# A nanobody against a staphylococcal PTS EIIA type-2 domain

The surface that this nanobody covers is formed by a loop bearing acidic and hydrophobic side chains, a neighbouring helix, and the strands beside them. It belongs to a PTS EIIA type-2 domain-containing protein from Staphylococcus. All structures and outcomes described here are model predictions, and none comes from an experiment.

Target sequence: MKKIINDYATNKLTLAEVTEELVELLESNGVLKENNTFIKDVHSRSEQGDLEIYPAVYLPHLKQSYINTSQIIVITRSTDIAIQHKQHFELIIFVVVAMDVSEEAQTYIRNFIKSLADEAYIQKLITKGAM

Starting nanobody: QVQLQESGGGLVQAGGSLRLSCAASGNISGIVIMGWYRQAPGKERELVAGISRGGSTKYADSVKGRFTISRDNAKNTVYLQMNSLKPEDTAVYYCAVFYLGDDYDILISFYWGQGTQVTVSS

Here is the predicted structure of the unmutated complex.
């Protein structure tokens, strides 16, 4: 059974740096095609001021032809205390959606996004990730 | 698909209060979170407060204890009560909704109001 939601801990400080780190991972896993515009597309949405759904909680979301597999990636802070004081986020949640996303995956992603309206769930994600 | 109508901004002396309102209309069934952002001249837009359909709230550190967000689900209206206002609170305040789309692949959208000016004089 394919896992749609995954956790990833980072010691990067900004959404931009996290996006750069993540694109390499997602290309190597076949989630993104090579020669994509992922970094540009996340940056473009960030410039529109639309990604921060709660203070320091970001939800970059994309549906693009270069996305092979729909996934939710929950980005949490590394446990390195010295770096955490400088991070510009508590939580980043990437939602990447393939153009041919199945009804089942779309329903799963929709329900996950609705659960983000629950602050207790946001706090759980910050402290424990999705798992 | 969503229209936002803001009201309640204006000029107020430091220490004063204002109450902002934002009514959502149109295709409102997809609204997940409603909130307020602000942008002062020369600064980036920042989230001030957000509230879920279930009433869970989140605040920027700079406004905790002074601002209160609330919503009236029957009217699809969100309010921001701003107390103990400081000159640093001067900004254009934008109502925003985080919207989950229908079956047509638009999973997430973010709609903005036109903005309302809040000016706090010393």
């Amino acid at each position: 059974m394919k896992k749609i939601i995954n956790d990833y801990a980072t010691n990067k400080l900004t959404l931009a740096e996290v996006t750069e780190e993540l694109v390499e991972l997602l290309e190597s896993n076949g989630v993104l095609k090579e020669n994509n515009t992922f970094i540009k597309d996340v940056h473009s949405r960030s410039e529109q001021g639309d990604l921060e759904i709660y203070p320091a909680v970001y939800l970059p979301h994309l549906k693009q032809s270069y996305i092979n597999t729909s996934q939710i990636i929950v980005i949490t802070r590394s446990t390195d205390i010295a770096i955490q004081h400088k991070q510009h986020f508590e939580l980043i949640i990437f939602v990447v959606v393939a153009m041919d996303v199945s009804e089942e995956a779309q329903t799963y992603i929709r329900n996950f996004i609705k659960s983000l309206a629950d602050e207790a769930y946001i706090q759980k994600l910050i402290t424990k990730g999705a798992m | 698909q969503v229209q936002l109508q803001e009201s309640g901004g204006g000029l107020v002396q430091a220490g004063g209060s204002l109450r902002l309102s934002c009514a959502a209309s149109g295709n409102i069934s997809g609204i997940v979170i409603m909130g307020w952002y602000r942008q002062a001249p020369g600064k980036e837009r920042e989230l001030v407060a957000g509230i879920s359909r279930g009433g869970s709230t989140k605040y920027a550190d700079s406004v905790k204890g002074r601002f209160t967000i609330s919503r009236d689900n029957a009217k699809n209206t969100v309010y921001l009560q701003m107390n103990s206002l400081k000159p640093e609170d001067t900004a254009v305040y934008y109502c925003a909704v985080f919207y989950l789309g229908d079956d047509y692949d638009i999973l997430i959208s973010f709609y903005w109001g036109q903005g309302t000016q809040v000016t706090v004089s010393s």

Residues are numbered sequentially along each chain, without an antibody numbering scheme. At the outset, the binder's CDR3 lies against the target's helix around Arg110 and Ile113, CDR1 and CDR2 approach Tyr54 and Ala117, and the framework covers the loop around Glu52. Each variant is made from, and compared with, the best design so far, called the baseline.

## 1. Asp102 to Glu

With Glu in place of Asp102, the target is predicted to be engaged less well than by the baseline. Asp102, in CDR3, only grazes the target's Arg110. Glutamate keeps the charge and adds a methylene group, but the variant cannot be placed reliably on the target, so no contact explains the loss. The starting design remains the baseline.

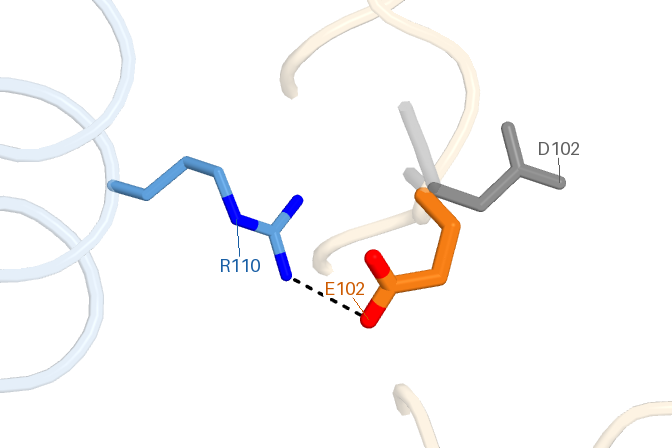
The swap of Asp102 to Glu beside the target's Arg110, with the old side chain in gray, the new one in orange and target residues in blue. Throughout, dashed lines are the polar contacts of just the one model drawn; some don't hold up in repeat predictions, and the text doesn't count them.

## 2. Leu100 to Pro

When the swap of Leu100 to Pro is introduced, the modelled complex is weaker. Leu100, in CDR3, rests against Arg110, Ile113 and Lys114 of the target's helix, where the hydrocarbon stems of the charged residues can extend a hydrophobic surface. Proline has less reach and constrains the backbone, either of which might disturb this fit, although the variant's position is too uncertain to tell. Leucine stays.

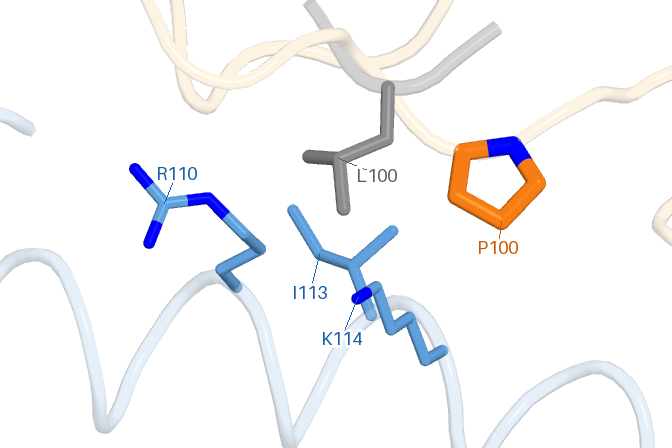
Leu100 to Pro, with the target's Arg110, Ile113 and Lys114.

## 3. Leu100 to Trp

The model suggests that changing Leu100 to Trp leaves affinity lower than before. Again, no dependable arrangement of the complex emerges. Since both a compact ring and a bulky aromatic fare worse, the helix surface may suit leucine's particular size and flexibility. The swap is dropped.

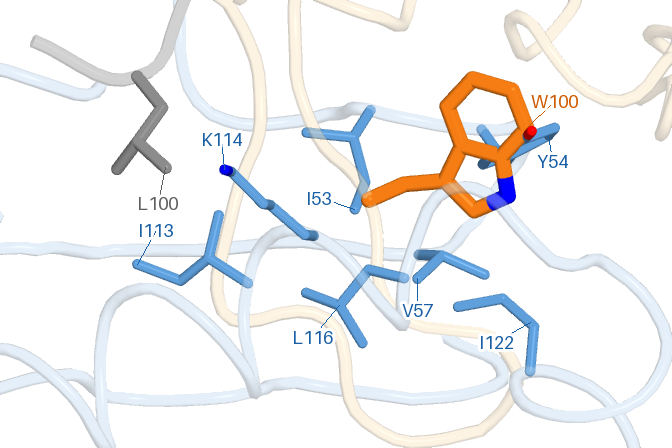
Leu100 to Trp, laid onto the earlier design's pose, with target residues including Tyr54, Ile113, Lys114 and Leu116.

## 4. Lys58 to Arg and Tyr104 to Asn

Together, the swaps of Lys58 to Arg and Tyr104 to Asn raise predicted affinity. In CDR2, Lys58 lies against the target's Tyr54 and Pro55. Arg58 keeps the contact with Tyr54 and forms salt bridges with Glu90 and Glu119, an arrangement suited to its broad guanidinium group. In CDR3, Tyr104 has no persistent partner, while Asn104 brushes the target's Gln106, and the binder's Leu107 loses contact with the target's Val97.

The salt bridges are an attractive explanation, but this variant cannot separate the effects of the swaps. Both enter the baseline.

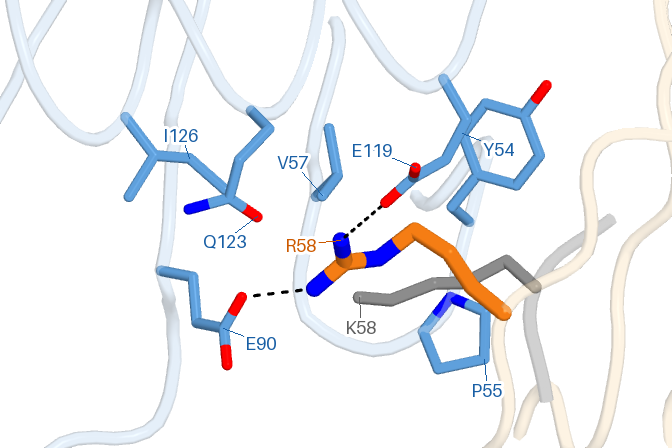
Lys58 to Arg, with target residues including Tyr54, Pro55, Glu90 and Glu119.

## 5. Tyr59 to Ile

After the swap of Tyr59 to Ile, the modelled interface is plausibly as stable as before. Either side chain at this CDR2 position makes only glancing contact with the target's Pro55, which suggests that the aromatic ring contributes little. The binder's Arg58 gains a contact with the target's Val57 without evident benefit, and the baseline is unchanged.

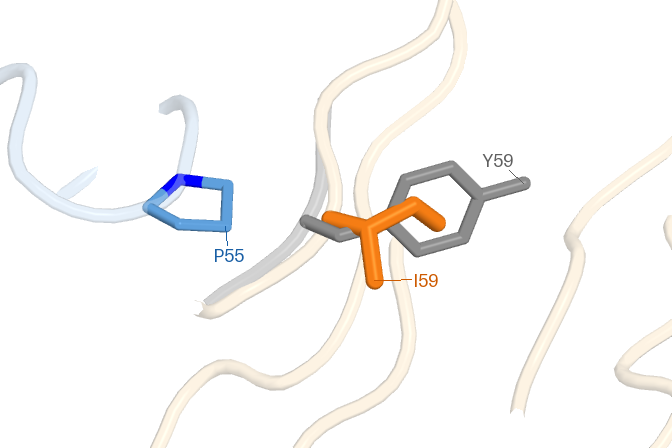
Tyr59 to Ile, beside the target's Pro55.

## 6. Gly54 to Leu

With Leu replacing Gly54, the target is predicted to be engaged far better than by the baseline. Glycine at this CDR2 position has no side chain and makes no lasting contact. Leucine settles against the target's Ala117 and Asp118, at the end of the helix, and the binder's Ser56 gains a hydrogen bond to the backbone of Ala117. The gain probably comes from covering a previously unused surface with a nonpolar group. Leu54 is carried forward.

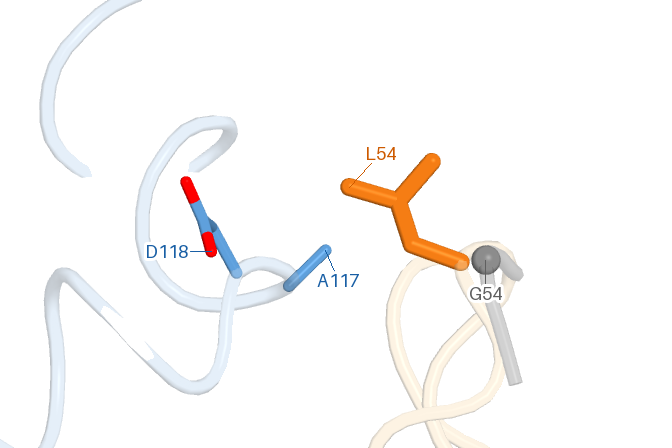
Gly54 to Leu, with the target's Ala117 and Asp118.

## 7. Ile33 to Leu and Asp102 to Glu

When the swaps of Ile33 to Leu and Asp102 to Glu are introduced together, the computed complex is weaker. In CDR1, Leu33 meets the target's Ile53 and Tyr54 just as isoleucine does, and Glu102 remains only marginally in touch with Arg110. Elsewhere, the binder's Leu47 gains contact with the target's Ile53 and its Ile106 with Arg110, while Ser56 loses its hydrogen bond to Ala117.

These shifts offer no clear explanation. Glu102 is already unfavorable alone in variant 1, so the loss cannot be assigned to Leu33. Neither swap is kept.

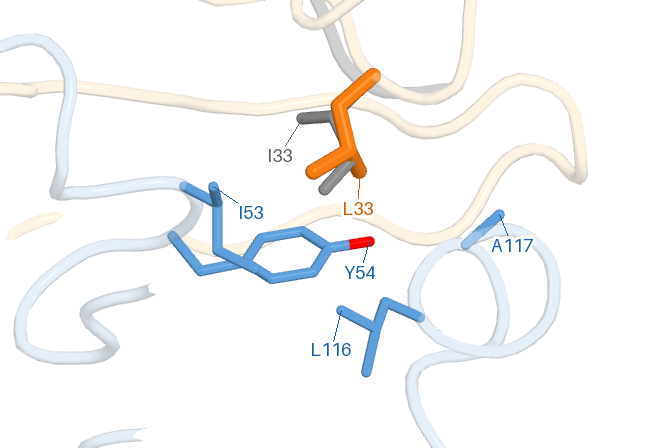
Ile33 to Leu, with the target's Ile53, Tyr54, Leu116 and Ala117.

## 8. Leu54 to Arg

The model suggests that changing Leu54 to Arg leaves affinity far lower than before. Arginine might seem a natural partner for the target's Asp118, yet it makes no sustained contact, and the packing against Ala117 and Asp118 disappears. The binder's Ser56 also loses its hydrogen bond to Ala117, although Ile106 gains contact with the target's Arg110. Read alongside glycine, this result suggests that the site rewards nonpolar packing more than length or complementary charge. Leu54 is retained.

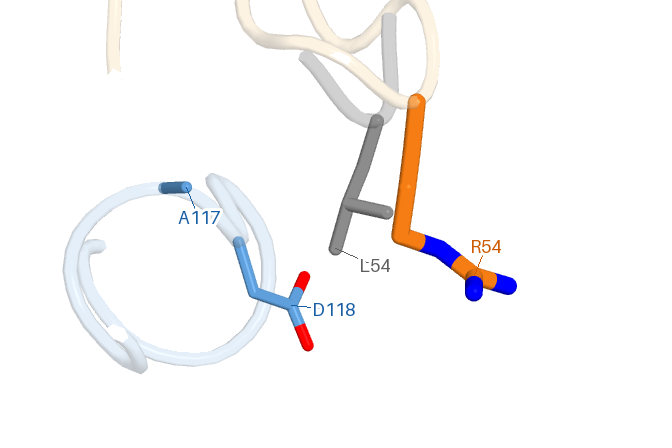
Leu54 to Arg, with the target's Ala117 and Asp118.

## 9. Arg58 to Lys

Returning Arg58 to Lys lowers predicted affinity sharply. Lysine lies against the target's Tyr54, Pro55 and Val57 and keeps the salt bridge with Glu90, but not the one with Glu119. The hydrogen bond from the binder's Ser56 to Ala117 is lost as well. Because Asn104 is still present, this variant isolates a benefit of arginine in the current baseline, possibly through its hold on Glu119. Arg58 stays.

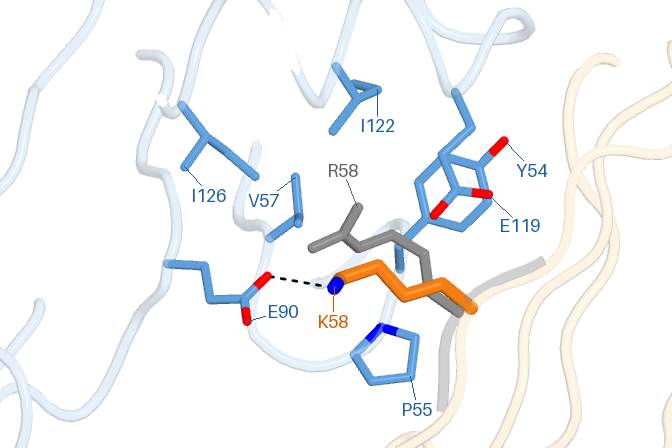
Arg58 to Lys, with target residues including Tyr54, Val57, Glu90 and Glu119.

## 10. Ser52 to Val

After the swap of Ser52 to Val, the modelled interface is plausibly much more stable. Ser52, in CDR2, touches the target's Ala117 and hydrogen-bonds to its backbone. Valine gives up that bond but contacts both Ala117 and the ring of the target's Tyr54.

The surroundings adjust too. The binder's Leu54 forms a backbone-to-backbone hydrogen bond with Ala117, and its Val32 reaches the target's Leu116. Ser56 exchanges its hydrogen bonds to the backbones of Ala117 and Glu119 for one from its own backbone to Tyr54, while the binder's Ile108 leaves the target's Leu59. A small, branched hydrophobic group apparently suits this space better than a hydroxyl, especially as the binder's backbone can satisfy Ala117 instead. Val52 joins the baseline.

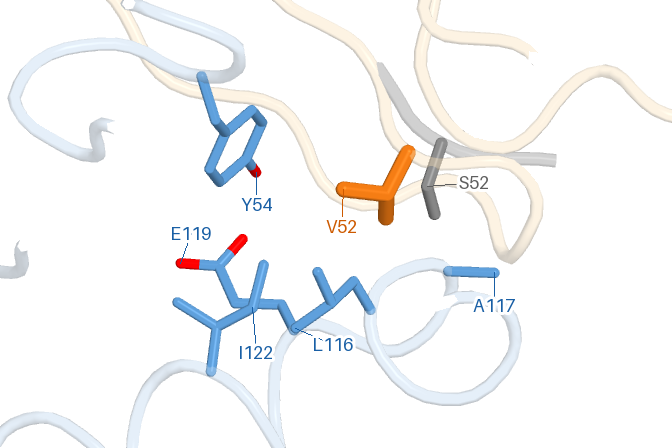
Ser52 to Val, with target residues including Tyr54, Leu116, Ala117 and Glu119.

## 11. Phe110 to Leu

With Leu in place of Phe110, the target is expected to be engaged far less well than by the baseline. Phe110, in CDR3, spans Asp50 and Ile53 of the target's loop, whereas leucine touches only Asp50. Hydrophobic character alone seems insufficient, and the ring's reach is probably needed to cover Ile53. The swap is discarded.

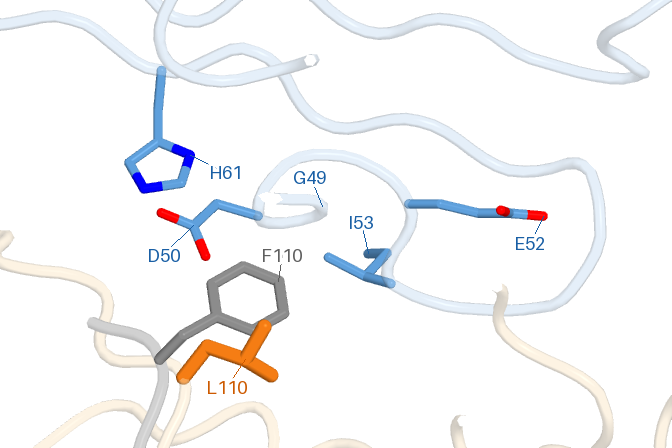
Phe110 to Leu, with target residues including Asp50, Glu52 and Ile53.

## 12. Phe98 to Ile

When the swap of Phe98 to Ile is introduced, the predicted complex is much weaker. This CDR3 ring contacts a hydrophobic cluster formed by the target's Ile53, Leu59 and Ile113, of which isoleucine reaches only Ile53. Further along CDR3, Asp103 gains a salt bridge with the target's Arg110, Ile106 meets its Val101, and Leu107 meets its Lys63. These additions apparently cannot make up for leaving the cluster poorly filled, and Phe98 stays.

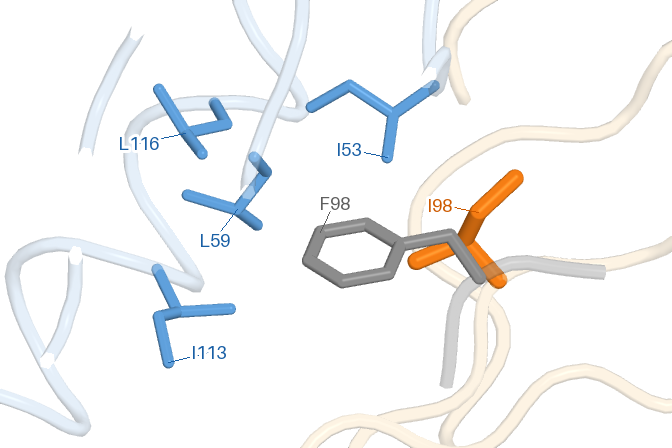
Phe98 to Ile, with the target's Ile53, Leu59, Ile113 and Leu116.

## 13. Arg58 to Lys

The model suggests that changing Arg58 to Lys, now with Val52 present, leaves affinity about where it was. Lysine preserves the packing against the target's Tyr54 and Pro55, the hydrogen bond to the Pro55 backbone and the salt bridge with Glu90.

As in variant 9, the salt bridge with Glu119 is lost. Here, however, the binder's Ser56 gains a hydrogen bond to Glu119 while releasing Tyr54. This compensation may explain why the same swap has such different effects in the two backgrounds. The baseline keeps Arg58.

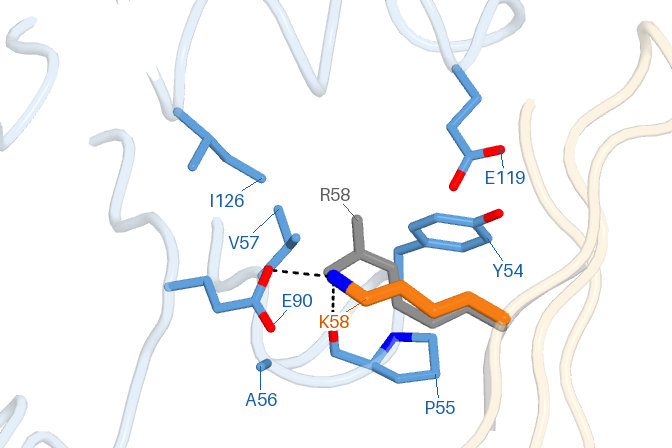
Arg58 to Lys, with target residues including Tyr54, Pro55, Glu90 and Glu119.

## 14. Asp102 to Glu and Phe110 to Leu

Combining Asp102 to Glu with Phe110 to Leu lowers predicted affinity. Glu102 still only skims the target's Arg110, and Leu110 again holds Asp50 without reaching Ile53. The binder's Phe98 gains contact with the target's Glu52 but loses Leu59 and Ile113, while Ile108 picks up Leu59.

Poorer hydrophobic packing is a reasonable interpretation, although the contacts do not explain why the loss is milder than with Leu110 alone. Neither swap is adopted.

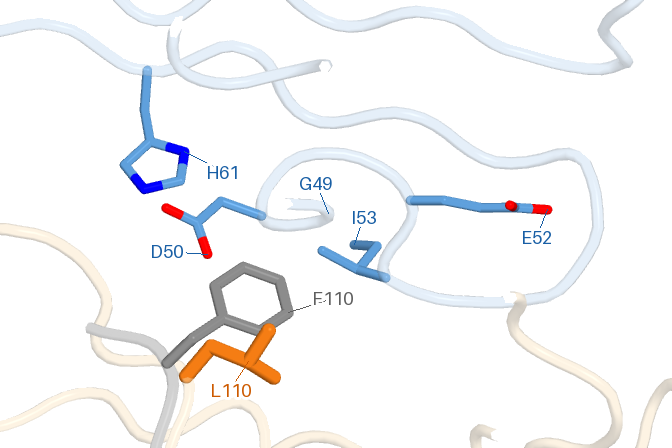
Phe110 to Leu, with target residues including Asp50, Ile53 and His61.

## 15. Tyr59 to Thr

After the swap of Tyr59 to Thr, the computed interface is plausibly as stable as before. Threonine, like tyrosine, sits at the fringe of the target's Pro55, and the binder's Ser56 loses its backbone hydrogen bond to Tyr54 at no evident cost. Aromatic, aliphatic and small polar side chains thus all appear acceptable at position 59. The baseline is unchanged.

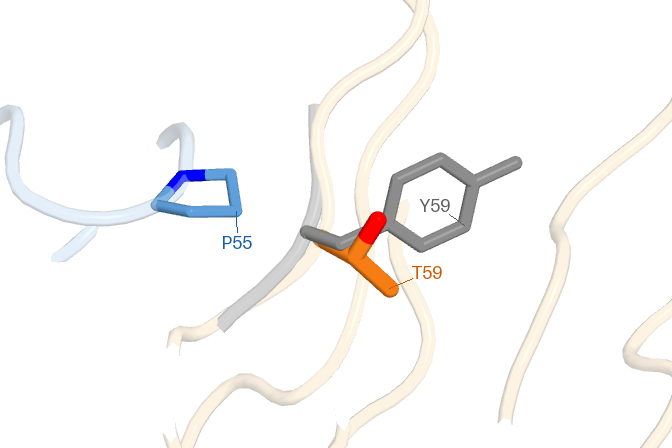
Tyr59 to Thr, beside the target's Pro55.

## 16. Val32 to Ile

With Ile replacing Val32, the target is predicted to be engaged about as well as by the baseline. Both side chains at this CDR1 position rest against the target's Leu116 and Ala117. The extra carbon seems to be accommodated without finding a new partner, and Val32 is kept.

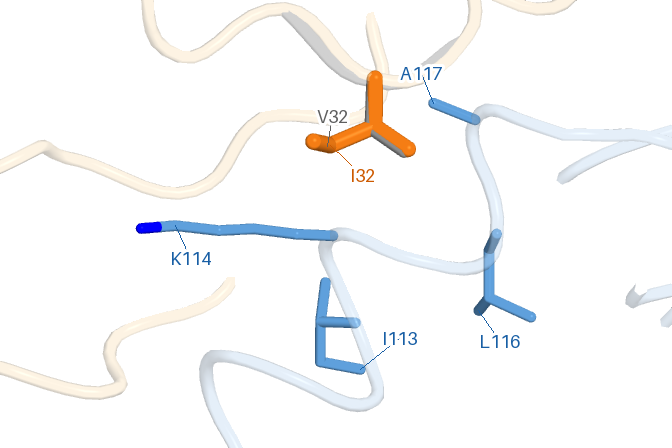
Val32 to Ile, with the target's Ile113, Lys114, Leu116 and Ala117.

## The resulting design

The best design overall is variant 10, which carries Ser52 to Val, Gly54 to Leu, Lys58 to Arg and Tyr104 to Asn. It is predicted to bind far better than the starting nanobody, and its interface is modelled with confidence.

Final nanobody: QVQLQESGGGLVQAGGSLRLSCAASGNISGIVIMGWYRQAPGKERELVAGIVRLGSTRYADSVKGRFTISRDNAKNTVYLQMNSLKPEDTAVYYCAVFYLGDDNDILISFYWGQGTQVTVSS

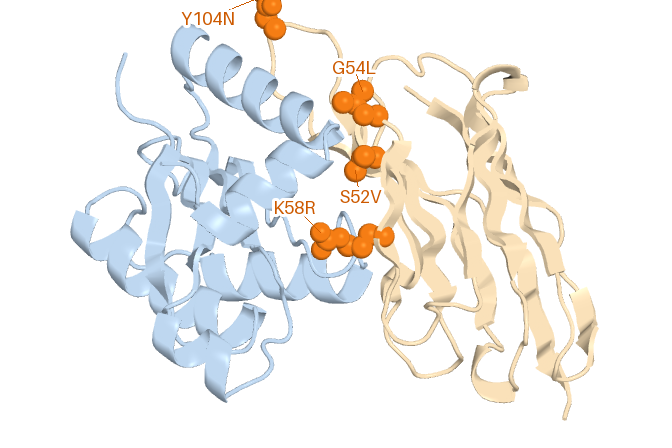
The whole final complex, with the target in pale blue, the binder in pale orange and the side chains that differ from the start as orange spheres.

## What this target wants from a binder

The predictions favor a hydrophobic CDR3 that joins the target's loop to its helix. Phenylalanine is preferred at binder position 98, against Ile53, Leu59 and Ile113, and at position 110, against Asp50 and Ile53. Leucine is preferred at position 100, along the helix. Backbone hydrogen bonds from CDR3 to the target's Arg110 and a salt bridge from Asp105 to the target's Lys63 accompany this packing, although no swap tests them directly.

In CDR2, the largest predicted gains come from nonpolar side chains around the target's Ala117: valine at position 52 and leucine at position 54. Position 58 suits a positive charge facing Glu90 and Glu119, with arginine the safer choice because lysine matches it only in the Val52 background. Position 59 is permissive, position 32 accepts valine or isoleucine, and the contribution of Asn104 remains unresolved.

The predictions argue against smaller aliphatic replacements for either phenylalanine, proline or tryptophan at position 100, glycine or arginine at position 54, and glutamate at position 102.